Biochemist: The target is the flagellar FliJ protein, with this sequence: MNDIDYDQKNYQFRMRIEQLQQDQLGIKKEQRQVEEQQDAFFYLQQKEQQAYEFVLNSCETEERAIYQDRGDESLHLAKKVQLELEEQQVELQKEYRSLLDQEESINAEQTSFWKQKEGESSGT

The starting binder is a nanobody, numbered sequentially along its chain: EVQLVESGGGVVQPGGSLRLSCVASRISSNLLIMAWYRQTPGNQRDWLATILLLGIAAYADSVKGRFTVSRDNAKNTVYLQMNSLRPEDTALYYCRDFVSNYWGQGTLVTVSS

This is the structural model for those sequences.
């Protein structure tokens, strides 16, 4: 392998690693955004259940069944939303781990390439 | 089956305002949990705000204080009032019905001088 090919290969390793590191930062940003949505939704559900409790304590008898049904449906749907947001976090963690594994693989490849060049220089 | 149609996007100068609408058509029984998202080219959709049937809403920190979500249940419509717009608010804006997991096609907002 000549010096020009060696320099080009090292440049390719650096560009691949830089892209992976930017992708890793993007995943971390997504994780923070999902966490923000999770916190906001938890707050929303607490406030909505308080509102239904207030309405149930002050509504007329014939209205009670309607508000009870809406409150029960809201609680059920909140659990589905919370589960979906958790699934998004699981998928983001898998993506992050995959990017870390790819970076480790490239670093190992680069280290092997560097050792090959070092051995060629000292093998005389 | 729910169809969601966003509208109200356009071109506006920095500091300006726009009001987006999301109209649910055909079947509207599932507007219990509605949300707004936006997407810039080459990026994932960012959550902006969620509004529940009773009008209780929450916002992402990036838009809190500038954006307000509201709803008119008689019209099956959810609104996003966007004030103090910045160039970084340029994006395709979507509404979403969490129950049906339907998304609209989006409405484009461009903030440029």
């Amino acid at each position: 392998m000549n010096d020009i090919d060696y320099d080009q290969k090292n440049y390719q390793f650096r560009m691949r690693i830089e892209q992976l590191q930017q992708d890793q930062l993007g995943i971390k940003k997504e994780q923070r955004q999902v966490e923000e949505q999770q916190d906001a939704f938890f707050y929303l559900q607490q406030k909505e259940q308080q509102a239904y409790e207030f309405v149930l304590n002050s509504c007329e008898t014939e209205e009670r069944a309607i508000y009870q049904d809406r409150g029960d449906e809201s609680l059920h749907l909140a659990k589905k939303v919370q589960l979906e947001l958790e699934e998004q976090q699981v998928e983001l963690q898998k993506e992050y781990r995959s990017l870390l594994d790819q970076e480790e693989s490239i670093n190992a490849e680069q280290t092997s390439f560097w050792k090959q060049k070092e051995g060629e220089s000292s093998g005389t | 089956e729910v169809q969601l149609v966003e509208s109200g996007g356009g071109v506006v100068q920095p500091g300006g305002s726009l009001r987006l609408s999301c109209v649910a058509s055909r079947i509207s029984s599932n507007l219990l949990i509605m949300a707004w998202y936006r997407q810039t080219p080459g990026n994932q959709r960012d959550w902006l705000a969620t509004i529940l049937l009773l009008g209780i809403a929450a916002y992402a920190d990036s838009v809190k204080g500038r954006f307000t979500v509201s709803r008119d249940n008689a019209k099956n419509t959810v609104y996003l009032q966007m004030n103090s717009l910045r160039p970084e608010d340029t994006a395709l804006y979507y509404c979403r019905d969490f129950v049906s997991n339907y998304w609209g096609q989006g409405t484009l907002v461009t903030v440029s001088s």

Structural biologist: All the structures and binding outcomes we discuss are computed predictions, not laboratory measurements.

Biochemist: What does Leu52Tyr, in the binder's CDR2 loop, do?

Structural biologist: It is expected to reduce affinity sharply. Leu52 rests against the target's Leu44 and Glu48, whereas the mutant cannot be placed reliably on FliJ. A larger, rigid ring with a polar tip may fit poorly where leucine sits.

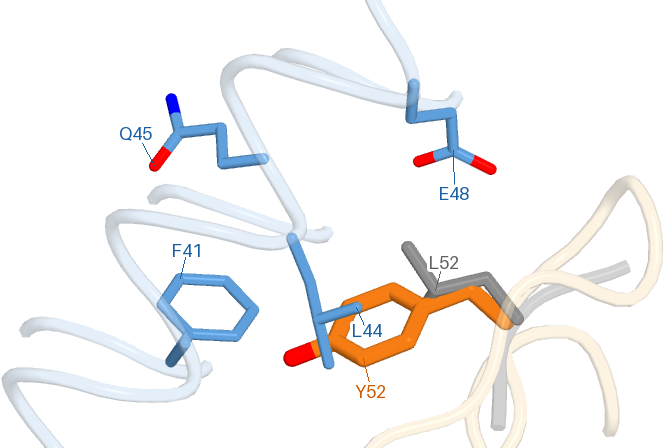
Leu52Tyr, with the old side chain in gray, the new one in orange, and target residues Phe41, Leu44, Gln45 and Glu48 in blue. These views use one predicted model apiece and draw its polar contacts as dashes; only those that persist from model to model count as bonds in the text.

Biochemist: And Ile56Lys, in the same loop?

Structural biologist: A large loss of affinity is predicted. Ile56 lies against Leu44, Lys47 and Glu48 of FliJ, and with lysine no convincing complex emerges. Charged neighbors also have nonpolar stems, so this patch probably prefers a hydrophobic partner to another charge.

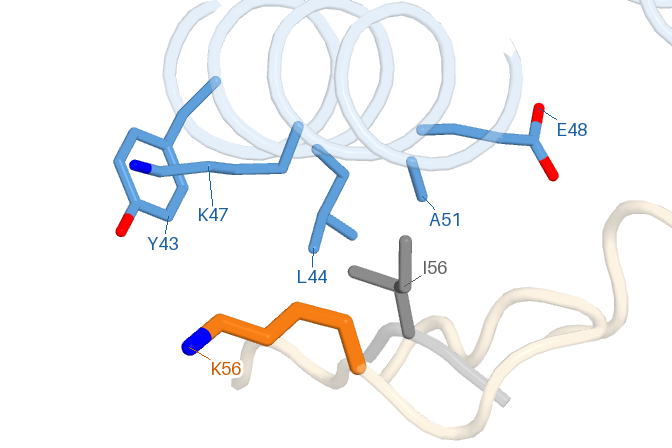
Ile56Lys beside target residues Leu44, Lys47 and Glu48.

Biochemist: How does the neighboring mutation, Ala57Tyr, fare?

Structural biologist: Expected affinity falls steeply. Ala57 only grazes the target's Leu44, and the mutant's placement is uncertain. So slight a contact doesn't explain the loss, though the loop may not accommodate a ring here.

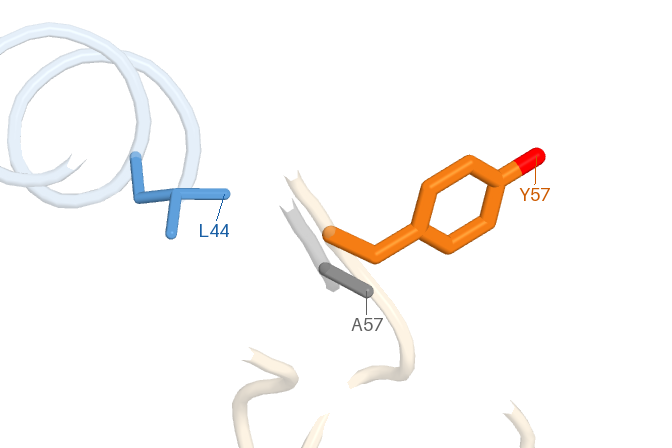
Ala57Tyr near target residue Leu44.

Biochemist: What about Ala58Leu, one step further along CDR2?

Structural biologist: That is expected to reduce affinity greatly. The methyl group of Ala58 sits against Ala40 and Leu44 on a target helix. The mutant has no dependable binding mode, which suggests that this close approach leaves little room for leucine.

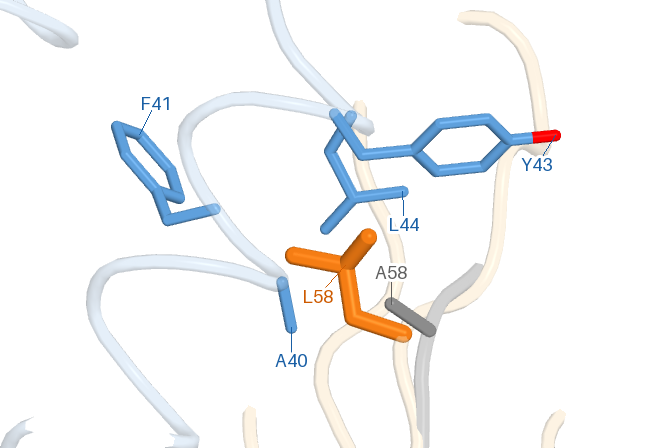
Ala58Leu, laid onto the parent's pose, with target residues Ala40, Phe41, Tyr43 and Leu44.

Biochemist: What happens with Leu54Lys, also in CDR2?

Structural biologist: Predicted binding is much weaker. Leu54 leans on the target's Tyr52, and the lysine mutant has no clear position on FliJ. Leucine plausibly offers that aromatic residue a better nonpolar surface than a flexible, charged chain does.

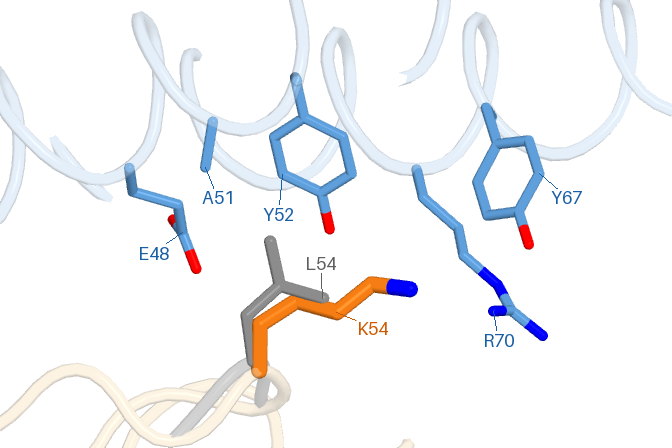
Leu54Lys, superimposed on the parent's pose, with target residues Glu48, Ala51 and Tyr52.

Biochemist: Back at binder position 57, what about Ala57Pro?

Structural biologist: It is expected to reduce affinity severely. Alanine's light touch on target Leu44 gives way to an uncertain complex. Proline removes a backbone NH and restricts the chain, so it may disturb a local shape that alanine permits.

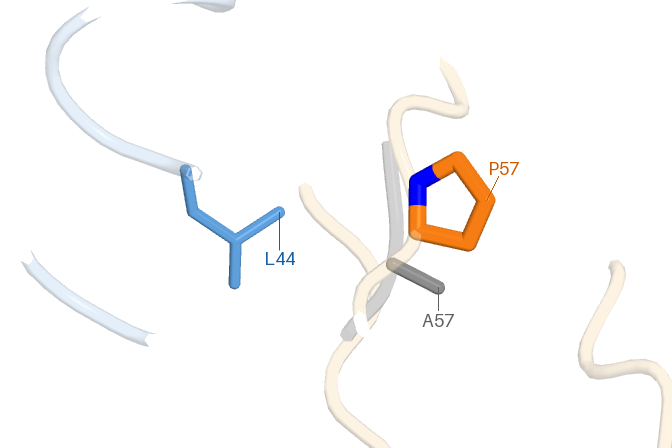
Ala57Pro beside target residue Leu44.

Biochemist: And Ala57Val?

Structural biologist: Here too, computed affinity drops a long way. Valine could in principle add nonpolar surface near target Leu44, but no trustworthy arrangement is found. Its branch next to the backbone may crowd the loop.

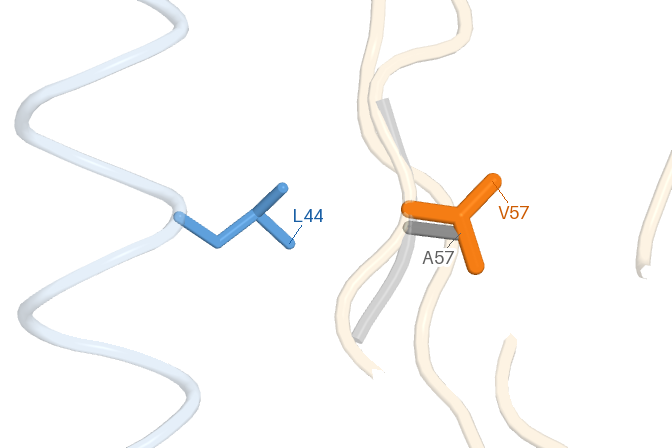
Ala57Val with target residue Leu44.

Biochemist: How does Ala57Ile compare with the parent sequence?

Structural biologist: It is predicted to bind far more weakly, again without a reliable placement. Since tyrosine, proline, valine and isoleucine all do badly where alanine hardly reaches target Leu44, I infer a constraint on the binder's own shape.

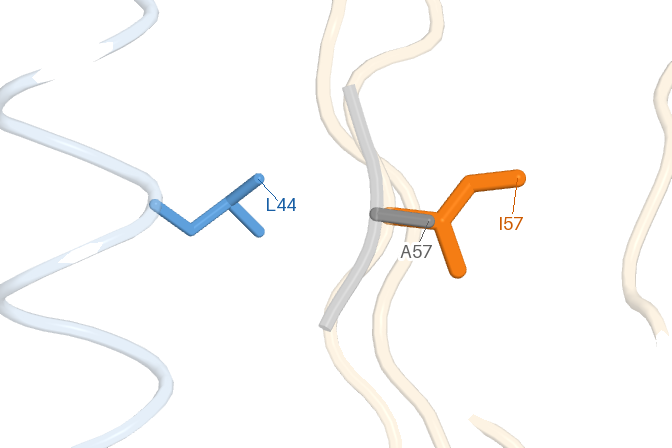
Ala57Ile next to target residue Leu44.

Biochemist: What is the prediction for Ala58Pro?

Structural biologist: A major reduction in affinity is expected. Alanine fits against the target's Ala40 and Leu44, while the mutant's contacts cannot be assigned. Proline is compact, but its ring may still crowd this spot or distort the backbone.

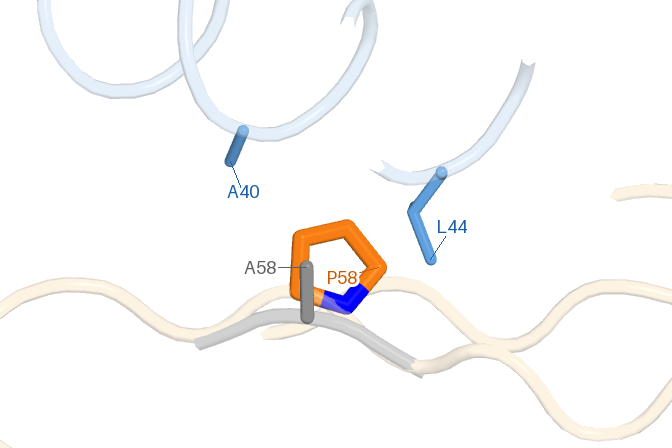
Ala58Pro, laid onto the parent's pose, with target residues Ala40 and Leu44.

Biochemist: And a polar residue there, with Ala58Asn?

Structural biologist: Modelled affinity is again far lower, and the complex is poorly defined. Asparagine is larger than alanine, and the nonpolar side chains of target Ala40 and Leu44 would offer its amide no hydrogen bonds. Both features could count against it.

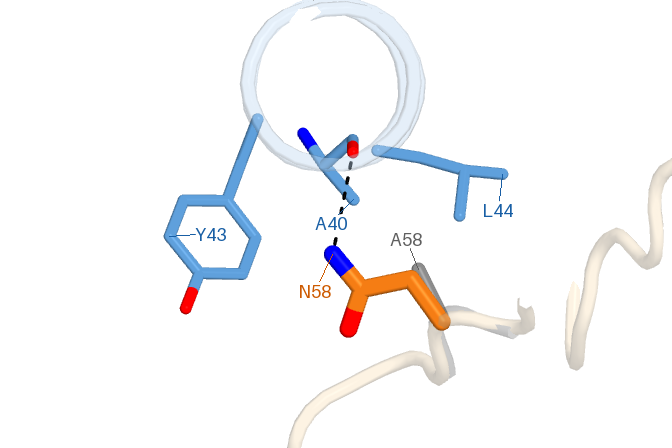
Ala58Asn near target residues Ala40, Tyr43 and Leu44.

Biochemist: What does Leu54Gln do?

Structural biologist: It is expected to reduce affinity substantially, so the starting design remains the parent sequence. No credible arrangement replaces leucine's contact with target Tyr52. Glutamine is neutral, so lost hydrophobic packing is a likelier shared explanation for this and the lysine mutant than charge.

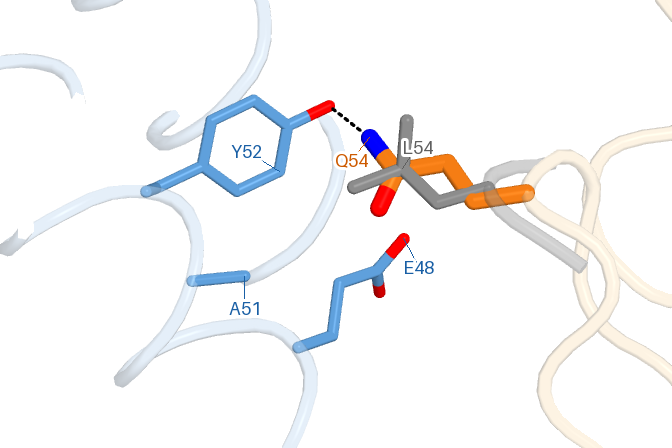
Leu54Gln with target residues Glu48, Ala51 and Tyr52.

Biochemist: How about Ile56Phe?

Structural biologist: This mutation is expected to enhance affinity, and it joins the parent sequence. On the target, Phe56 keeps isoleucine's contacts with Lys47 and Glu48, gives up Leu44 and reaches Ala51. The backbone of binder Leu54 also gains a hydrogen bond to target Glu48. The flat ring may cover this stretch of helix better and help the loop settle against it.

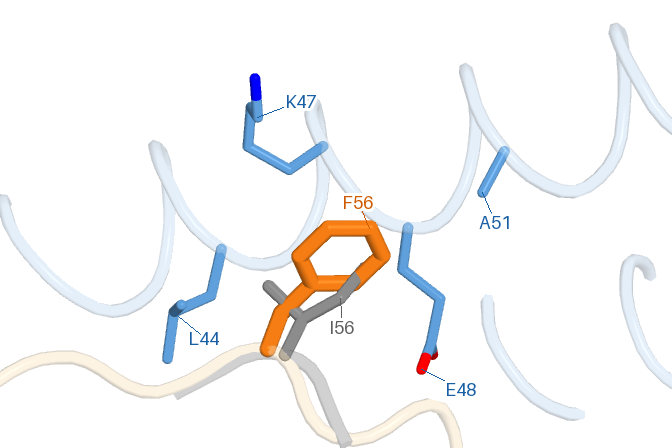
Ile56Phe among target residues Leu44, Lys47, Glu48 and Ala51.

Biochemist: Over in CDR3, what comes of Asn101Gln?

Structural biologist: Predicted affinity improves, and Gln101 is carried forward alongside Phe56. Glutamine extends the same amide by a methylene group, yet both residues only brush the target's Glu84. The contacts don't account for this gain.

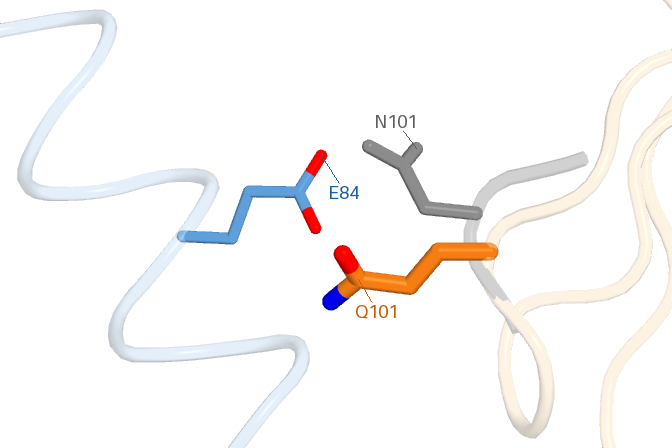
Asn101Gln near target residue Glu84.

Biochemist: On that parent sequence, what does Ala58Phe do?

Structural biologist: It is expected to reduce affinity drastically. Alanine's fit against target Ala40 and Leu44 is replaced by a complex too uncertain to interpret. Taken with leucine, proline and asparagine, this suggests that the position needs a very small side chain.

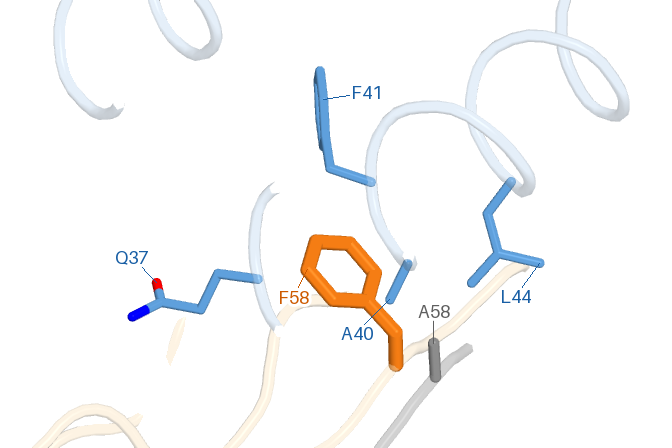
Ala58Phe with target residues Gln37, Ala40, Phe41 and Leu44.

Biochemist: And Phe56Met?

Structural biologist: Expected affinity is far below the parent's, so Phe56 stays. Methionine still meets target Lys47 and Glu48 but misses Ala51. Binder Leu53 and Leu54 both lose backbone hydrogen bonds to that glutamate, and Leu54 stops packing against it. Hydrophobicity alone seems insufficient, and the rigid ring may support the neighboring backbone in a way that a flexible chain cannot.

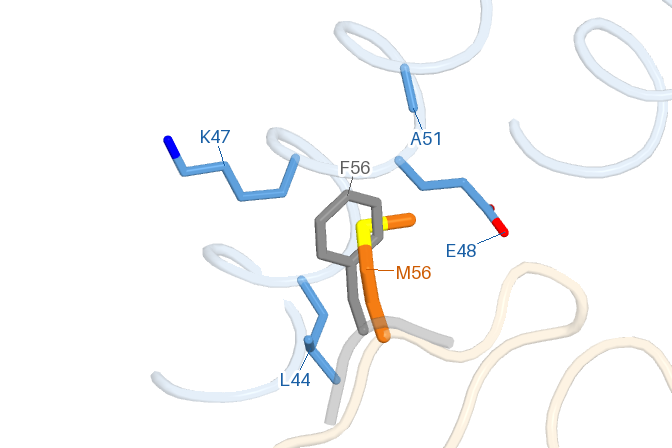
Phe56Met beside target residues Leu44, Lys47, Glu48 and Ala51.

Biochemist: What about Leu53Trp, in CDR2?

Structural biologist: It is expected to enhance affinity, and this mutant becomes the parent sequence. Trp53 retains the backbone hydrogen bond to target Glu48 and adds contacts with Tyr67 and Arg70, probably because a broad indole suits both aromatic and arginine side chains. In the binder's CDR1, Asn30 now touches target Arg70 and hydrogen bonds to Glu73, while binder Leu32 gains contact with target Ser74.

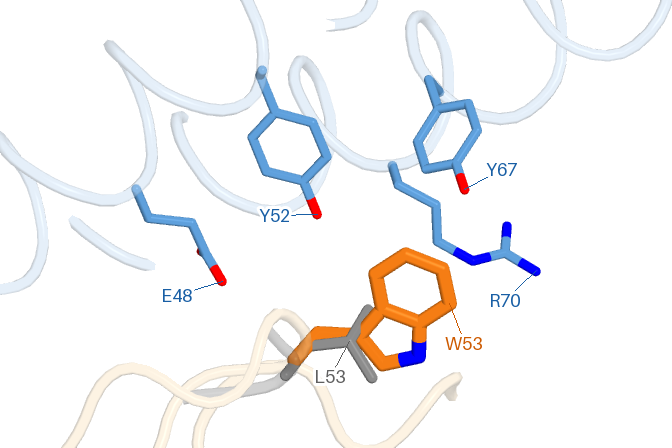
Leu53Trp among target residues Glu48, Tyr52, Tyr67 and Arg70.

Biochemist: How does Ile33Leu, in CDR1, turn out?

Structural biologist: Affinity is predicted to decrease, so Ile33 is kept. Isoleucine contacts the target's Phe41, Leu77 and Val81, and leucine no longer reaches Val81. Binder Asn30 also loses its hydrogen bond to target Glu73, and binder Leu32 its contact with target Ser74. The two side chains are isomers, so the position of the branch appears to matter for seating this loop.

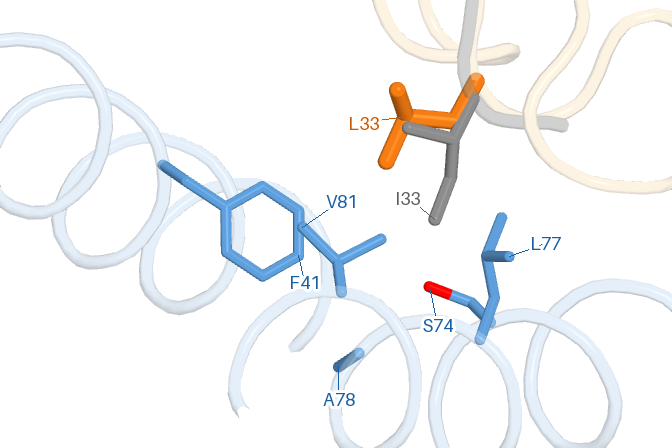
Ile33Leu with target residues Phe41, Ser74, Leu77 and Val81.

Biochemist: And Asn30Tyr, in the same loop?

Structural biologist: That is expected to leave affinity about unchanged, and the parent sequence keeps Asn30. Tyrosine preserves the contact with target Arg70 and lies against Glu73 instead of hydrogen bonding to it. The added packing may roughly offset the lost bond.

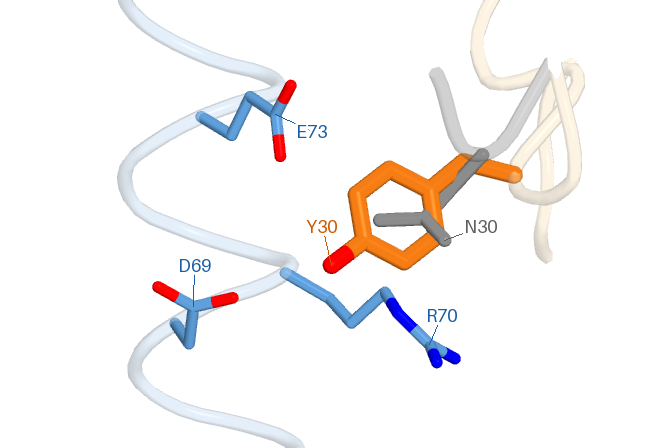
Asn30Tyr beside target residues Asp69, Arg70 and Glu73.

Biochemist: Which design comes out best overall?

Structural biologist: The one carrying Leu53Trp/Ile56Phe/Asn101Gln. It is expected to bind far more strongly than the starting design, although confidence in its modelled interface is only moderate. Its sequence is: EVQLVESGGGVVQPGGSLRLSCVASRISSNLLIMAWYRQTPGNQRDWLATILWLGFAAYADSVKGRFTVSRDNAKNTVYLQMNSLRPEDTALYYCRDFVSQYWGQGTLVTVSS

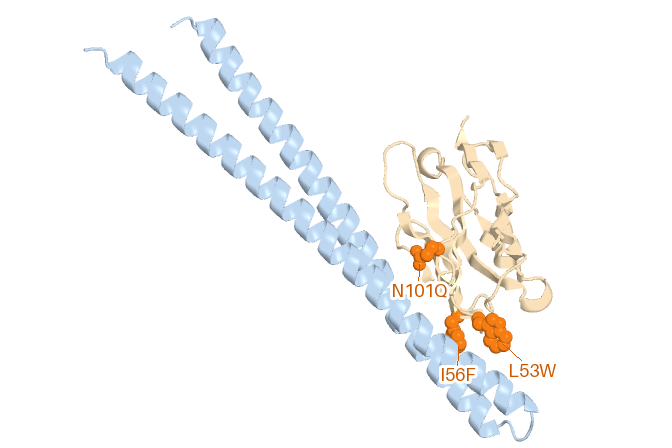
The whole final complex, with the target in pale blue, the binder in pale orange and the side chains changed by Leu53Trp/Ile56Phe/Asn101Gln as orange spheres.

Biochemist: So what does this target want from a binder?

Structural biologist: The predictions favor closely fitted hydrophobic side chains along FliJ's helices. In CDR2, that means aromatic rings at 53, against target Tyr67 and Arg70, and at 56, against target Lys47, Glu48 and Ala51. They favor leucines at 52 and 54, facing target Leu44 and Tyr52 respectively, with the backbone at 53 and 54 hydrogen bonding to target Glu48. In CDR1, Ile33 suits the target's Phe41, Leu77 and Val81, while position 30 accepts asparagine or tyrosine. Glutamine is preferred at binder position 101, for unclear reasons.

Other modelled contacts are untested by mutation. The binder's framework Trp47 lies against target Glu36, Gln37 and Ala40, and its Tyr37 hydrogen bonds to target Gln37. In CDR3, Arg96 forms a salt bridge with target Glu84, while Phe98 and Val99 cover target Val81 and Leu77.

On the binder, the predictions argue against larger residues or proline in place of Ala57 and Ala58, polar or charged side chains at 54, lysine or methionine at 56, tyrosine at 52 and leucine at 33.